Tuning a nanobody against SdpR

The target is the bacterial transcriptional repressor SdpR.

Target sequence: MNEVFKALSDPTRRRIIQLLGHGERTAGELAASFDMTKPSMSHHFAVLKEAGLIVSRREGQQIFYALNTTVMEDVLARIWDLFGGAESKGRSDT

Starting nanobody, numbered sequentially along the chain: DVQLQASGGGSVQAGGSLRLSCVASQNHFWLFIMGWYRQVPGSQRERVALIYKTNTNYAGSVEGRFTISRDNAKNSIYLQMNNLKPEDSAVYYCRAIFLGSYWGQGTQVTVSS

Predicted complex (target, then binder):
Amino acid sequence: MNEVFKALSDPTRRRIIQLLGHGERTAGELAASFDMTKPSMSHHFAVLKEAGLIVSRREGQQIFYALNTTVMEDVLARIWDLFGGAESKGRSDT
Amino acid sequence: DVQLQASGGGSVQAGGSLRLSCVASQNHFWLFIMGWYRQVPGSQRERVALIYKTNTNYAGSVEGRFTISRDNAKNSIYLQMNNLKPEDSAVYYCRAIFLGSYWGQGTQVTVSS
């Protein structure tokens, strides 16, 4: 989980994840949303993929990226725990 | 990016009820932590209720009177506010949490004695 949050510390990678929240995108479609070189974008995809945050598939000459929704569920569950979760532990603040 | 449209505010007498709605513009809405916050002039914004999937979290001051719910098919959350009190008067804000925080426009709730 720490490696997942480290991968998300970069604003470009957070933006990539947000774009994939709208659905699957090609590498080209994602790159077009940023003013960056193709090698720079490929590095961000690799970091996200290594952290398990995105998955890829090849269809012909194109690479499609999508959220790993299982990993994203774990991320959001950890964030939910920070808000006190479903337990009453936050109630004891003085 | 994420657009949140809150509605349903208004004026009501103490003991009355209101239902707030908030619609979001995102795919994967079911992944989001969603919630309602409120603010009176001169105070900090305070949490009212949060929802993540079927799990809920309420401020103690509203527990038992307010109910947060979500409808993933409509990309919406709701706040049913029952037995309203004058101290519930505030601007109510919808919030979405997904690798950042997104806020809707406020909707005014006014409860008179």

Nothing here is measured in a lab: the structures are computed, and each effect is judged by a model's score for the predicted interface.

What does H28->Y do in the nanobody's CDR1? Prediction: the modelled interface improves, and this mutant becomes the current lead. Histidine rests against the target's G21 and L67. Tyrosine keeps both and reaches T69, while the neighbouring binder residue N27 picks up target G23. The larger ring may help the loop settle against this patch, though no single new contact need be responsible.

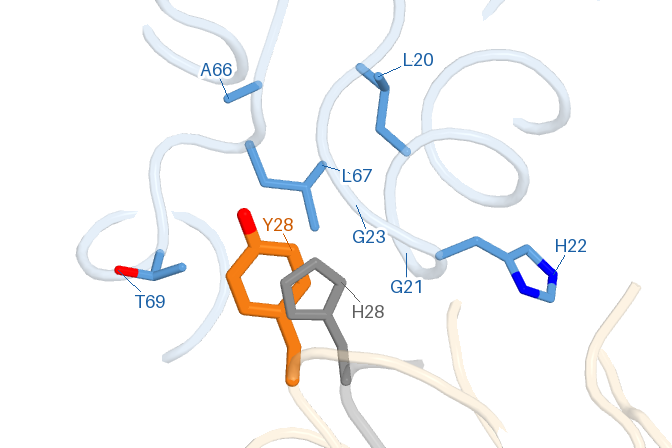
H28->Y beside target G21, L67 and T69, with the old side chain in gray, the new one in orange and target residues in blue. Dashes in these pictures mark polar contacts in a single prediction; the text counts only contacts that most of the models share.

How does W30->R in CDR1 fare together with L99->N in CDR3? Prediction: the mutant underperforms in silico and is dropped. Arginine gives up the tryptophan's contacts with target T69 and E73. Asparagine keeps I17 and hydrogen bonds to the backbone of R14, but loses L8, M72 and a backbone hydrogen bond to Q18. Lost nonpolar contact is a plausible cause, and either mutation could be to blame.

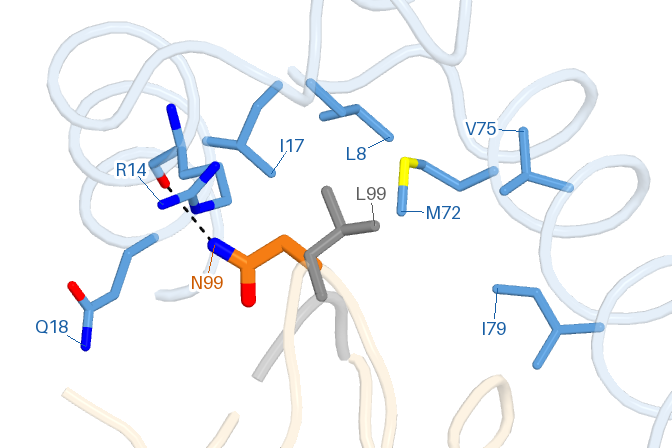
L99->N among target L8, R14, I17, Q18 and M72.

What about L50->F in CDR2? Prediction: the score is about the same, so leucine stays. Both side chains lie against the target's W80 and F83. These aromatic residues seem content with either hydrophobic partner, and the extra ring finds nothing new to touch.

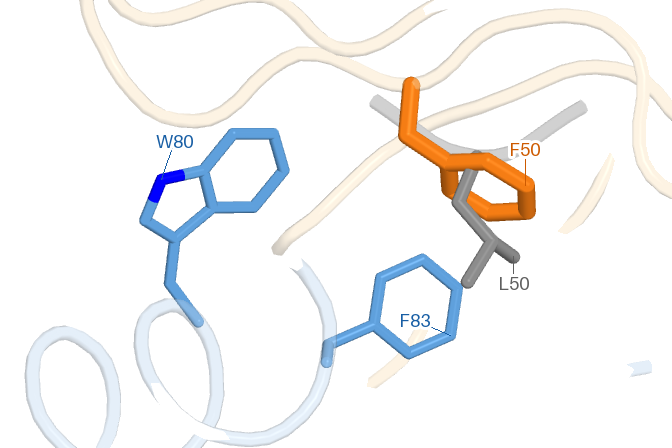
L50->F next to target W80 and F83.

What happens with I97->Y in CDR3? Prediction: the mutant is superior by the score and takes over as the current lead. Isoleucine touches only target F83, whereas tyrosine spans L76, I79 and F83, all on one face of a helix. The binder's F98 also gains a backbone hydrogen bond to Q18, although N27 lets go of G23. Fuller coverage of that hydrophobic face probably explains the gain.

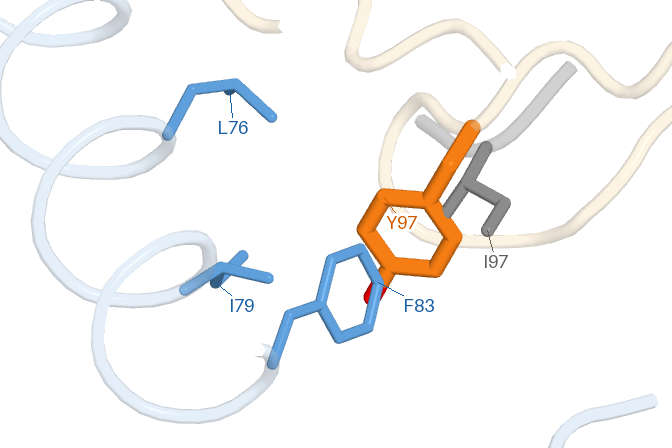
I97->Y against target L76, I79 and F83.

How does the design respond to Y28->G in CDR1 plus G100->Q in CDR3? Prediction: the modelled interface deteriorates sharply, and both mutations are discarded. The model can no longer place the nanobody with confidence, so there are no new contacts to read. Y28 had covered target G21, L67 and T69, while G100 only grazed Q18. Removing the ring and loosening CDR1 with glycine is the likelier cause, but the pair does not isolate it.

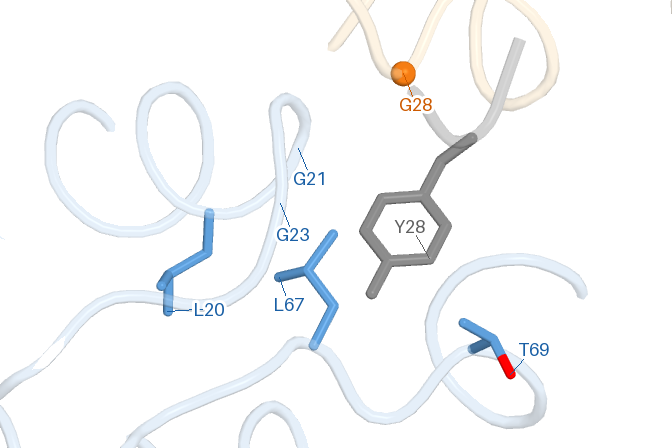
Y28->G near target G21, L67 and T69.

What comes of pairing Y52->I in CDR2 with Y97->M in CDR3? Prediction: the mutant is far inferior by the score and is set aside. Here too the docking becomes uncertain. In the current lead, Y52 lies over target L76, A77 and W80 and hydrogen bonds to the backbone of E73, while Y97 covers L76, I79 and F83. Taking two rings off the same helix may be too much, even with hydrophobic replacements, though their separate costs are unknown.

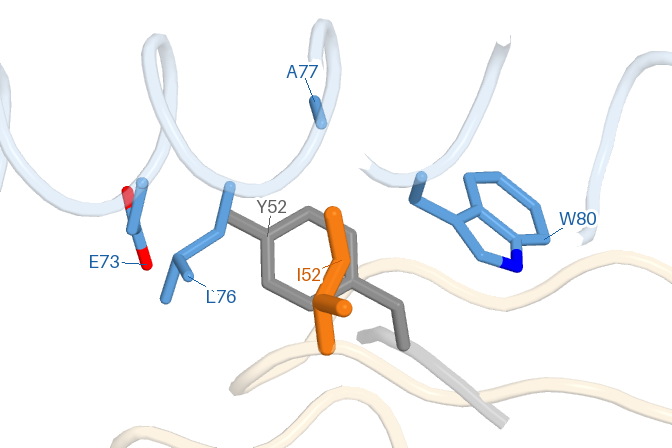
Y52->I facing target E73, L76, A77 and W80.

What does Y97->D do on its own? Prediction: computed affinity decreases steeply, so tyrosine remains. Aspartate only brushes target L76 and leaves I79 and F83, and the binder's framework residue R47 loses contact with E87. A short, charged side chain is probably a poor match here, since it covers little of the hydrophobic surface and is costly to pull out of water.

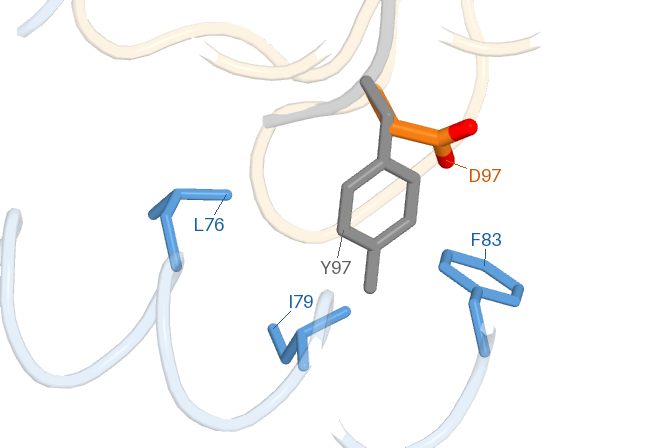
Y97->D beside target L76, I79 and F83.

What is the effect of N27->R and F32->L, both in CDR1? Prediction: the mutant outperforms the current lead in silico and replaces it. Asparagine touches target H22 and hydrogen bonds to its backbone. Arginine lies along H22 and G23, and its own backbone bonds to that of G21. The binder's Y28 gains a similar bond to G21 and a contact with G23, and Q26 now meets G21 too. Position 32 has no lasting contact with the target before or after. CDR1 seems to sit more snugly, but L32 could be shaping the loop indirectly, so the credit belongs to the pair.

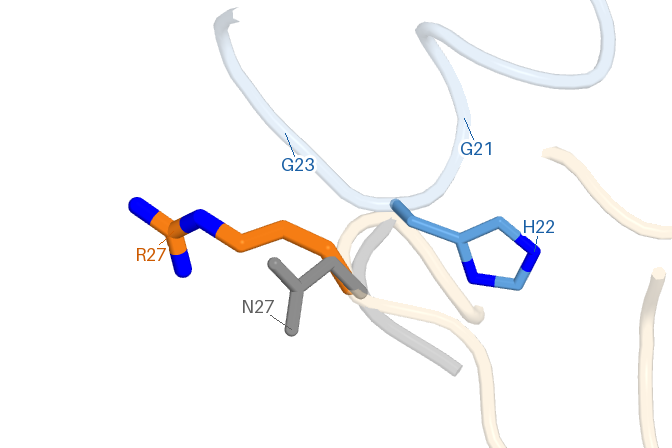
N27->R alongside target G21, H22 and G23.

How does G100->R in CDR3 turn out? Prediction: there is no real change by the score, and glycine is kept. Arginine makes fuller contact with target Q18, which the binder's L99 now leans on as well. However, the backbone hydrogen bonds from F98 and L99 to Q18 disappear, as does the bond from Q26 to target H22. Gains and losses may cancel.

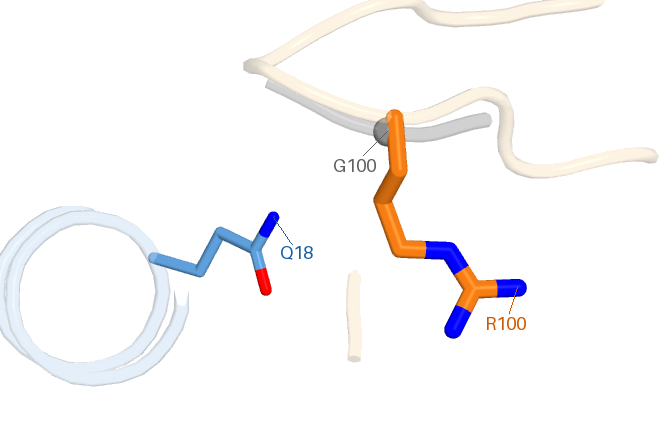
G100->R next to target Q18.

And L50->M in CDR2? Prediction: the mutant ties with the current lead, which stays. Leucine at this stage touches only target W80, and the flexible methionine reaches F83 as well. Elsewhere, binder Y28 loses its backbone bond to G21, and F98 leaves L67. As with phenylalanine, one hydrophobic residue appears to serve about as well as another.

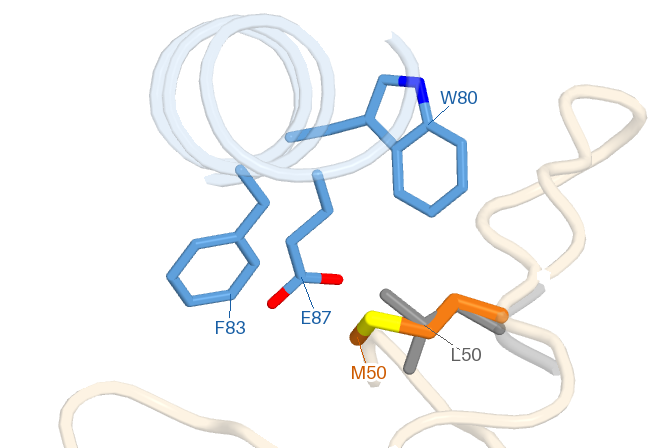
L50->M near target W80, F83 and E87.

What follows from F98->H in CDR3? Prediction: the modelled interface deteriorates badly, and the mutation is rejected. Phenylalanine nestles among the target's I17, Q18, L67, M72 and L76. Histidine retains only Q18, including the backbone hydrogen bond, and CDR1 also loses bonds to G21 and H22. The smaller, more polar ring seems unable to fill this largely hydrophobic pocket, so being aromatic is apparently not enough.

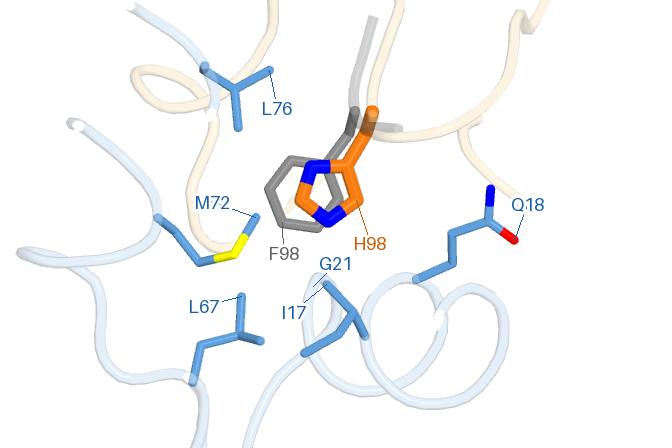
F98->H amid target I17, Q18, L67, M72 and L76.

What does Y52->F do in CDR2? Prediction: computed affinity is essentially unchanged, and tyrosine stays. Without the hydroxyl, the hydrogen bond to the backbone of target E73 goes, and binder W30 also parts from E73. The ring still covers L76, A77 and W80, which suggests that this contact matters more than the bond.

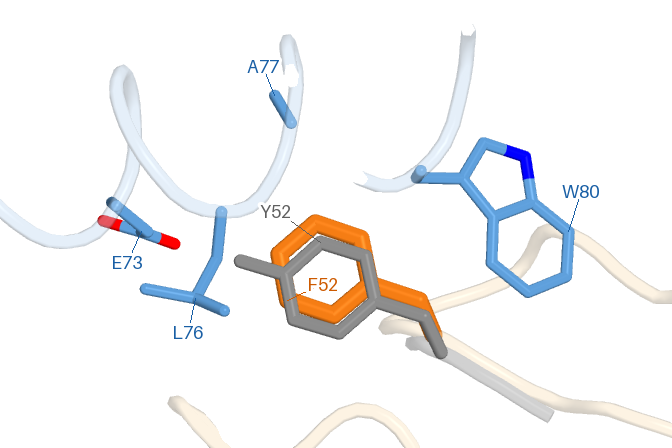
Y52->F against target E73, L76, A77 and W80.

How about its neighbour, K53->Y? Prediction: the mutant performs on a par in silico and is not carried forward. Lysine forms a salt bridge with target E73, and tyrosine stays against the same residue with a hydrogen bond instead. A positive charge seems optional when another polar partner is available.

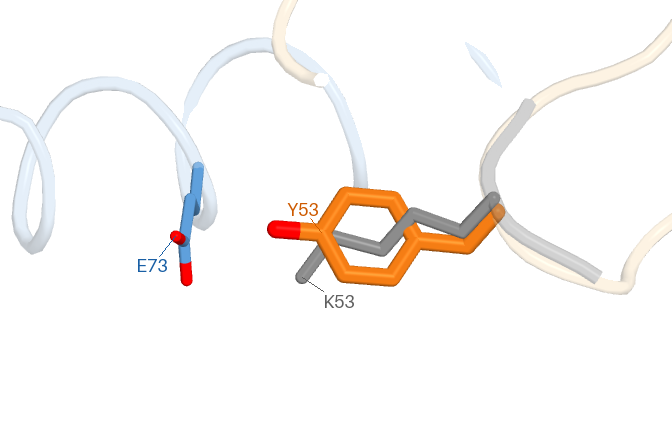
K53->Y beside target E73.

What about A59->H, further along CDR2? Prediction: the modelled interface holds level, so alanine is retained. Neither residue keeps up a contact with the target, which probably leaves the mutation little to influence.

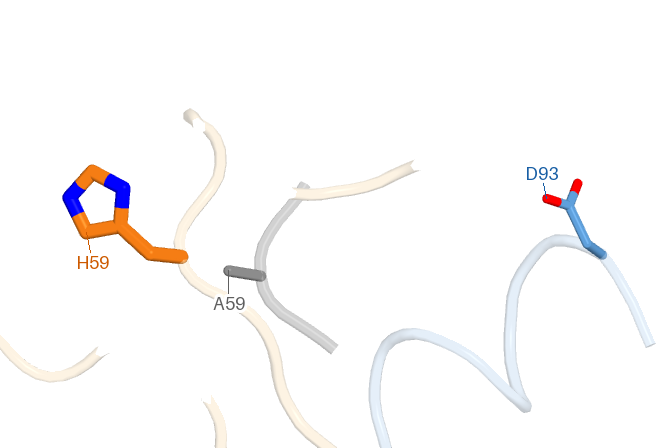
A59->H with target D93.

What happens with I33->L in CDR1? Prediction: the two designs are comparable by the score, and the current lead stands. Isoleucine touches target L76, I79, W80 and F83, while leucine keeps only W80 and F83. The contacts do not explain why this costs so little, though the hydrophobic character is preserved.

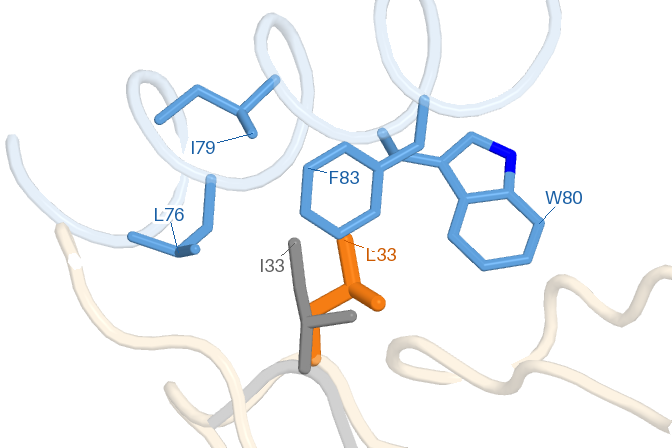
I33->L facing target L76, I79, W80 and F83.

How does W30->F in CDR1 compare? Prediction: computed affinity holds steady, and tryptophan is kept. Tryptophan rests on target E73 and hydrogen bonds to it. Phenylalanine cannot make that bond, but it lies against both T69 and E73. A ring covering this spot appears to be sufficient.

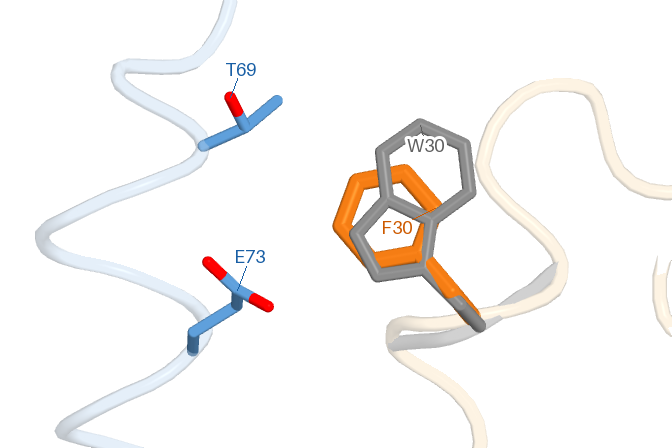
W30->F near target T69 and E73.

What does Y28->V in CDR1 do alongside Y52->F in CDR2? Prediction: the mutant matches the current lead in silico, and neither mutation is adopted. Valine loses target G23 and T69 but keeps G21, L67 and the backbone bond to G21. F52 behaves as it does alone, with its hydrogen bond gone and binder W30 again off E73. With R27 and L32 in place, position 28 evidently needs neither a ring nor the reach to T69.

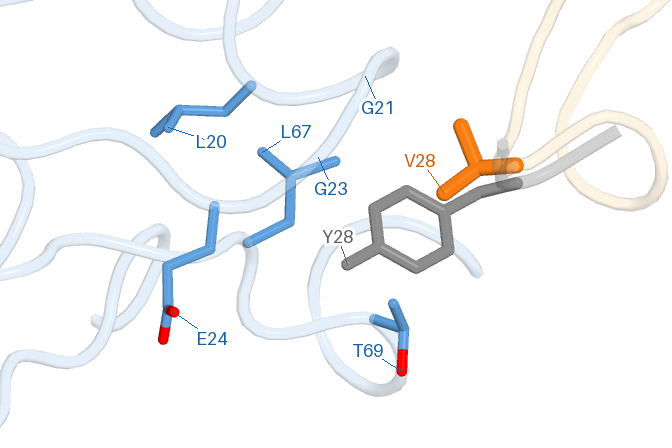
Y28->V beside target G21, G23, L67 and T69.

What results from L31->F in CDR1 with I51->V in CDR2? Prediction: the mutant is markedly inferior by the score and is discarded. Phenylalanine meets the same target residues as leucine, T69, M72 and E73, and position 51 only skims W80 either way. Nearby, binder Q26 loses its bond to H22, Y28 leaves G23 and W30 draws back from E73. The bulkier ring might displace CDR1, or valine might alter the nanobody's fold, but the contacts hardly account for so large a drop.

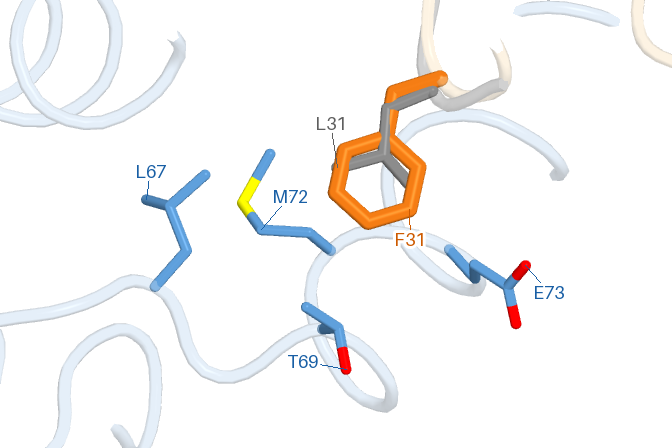
L31->F among target L67, T69, M72 and E73.

The best design overall carries N27->R, H28->Y, F32->L and I97->Y. It is far superior to the starting nanobody by the score, and its interface is predicted with confidence.

Final sequence: DVQLQASGGGSVQAGGSLRLSCVASQRYFWLLIMGWYRQVPGSQRERVALIYKTNTNYAGSVEGRFTISRDNAKNSIYLQMNNLKPEDSAVYYCRAYFLGSYWGQGTQVTVSS

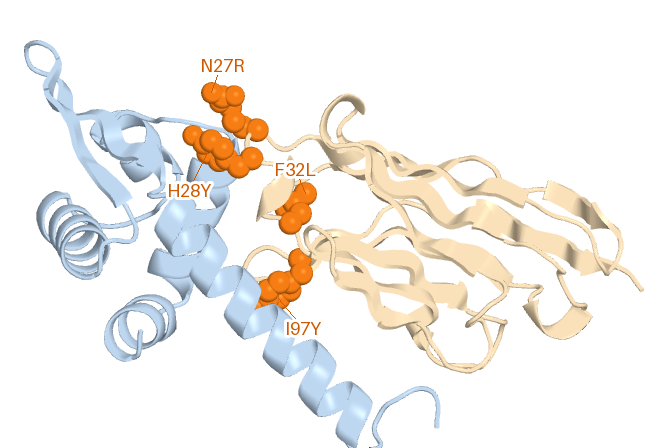
The final complex, with the target in pale blue, the binder in pale orange and the side chains that differ from the start as orange spheres.

So what does SdpR want from a binder? The predictions favor broad hydrophobic coverage of its helical face from L76 to F83 and of the pocket lined by I17, L67, M72 and L76. On the nanobody, that means tyrosine at 97, phenylalanine at 98 and a ring, Y or F, at 52. Hydrophobic residues at 33 and 50 complete the cover with some freedom: I or L at 33, and L, F or M at 50.

At the target's G21 to G23 stretch, the models favor close backbone pairing with CDR1, as seen with R27 and L32 together and either Y or V at 28. Around target E73 they are more relaxed, accepting W or F at binder position 30 and K or Y at 53.

The clearest things to avoid, by these predictions, are aspartate at 97 and histidine at 98, each of which abandons hydrophobic contact. Y28->G with G100->Q, Y52->I with Y97->M, L31->F with I51->V and, less severely, W30->R with L99->N are also disfavored, though only as pairs. The cautious choice is to keep the leucines at 31 and 99, which cover more of the target's nonpolar surface.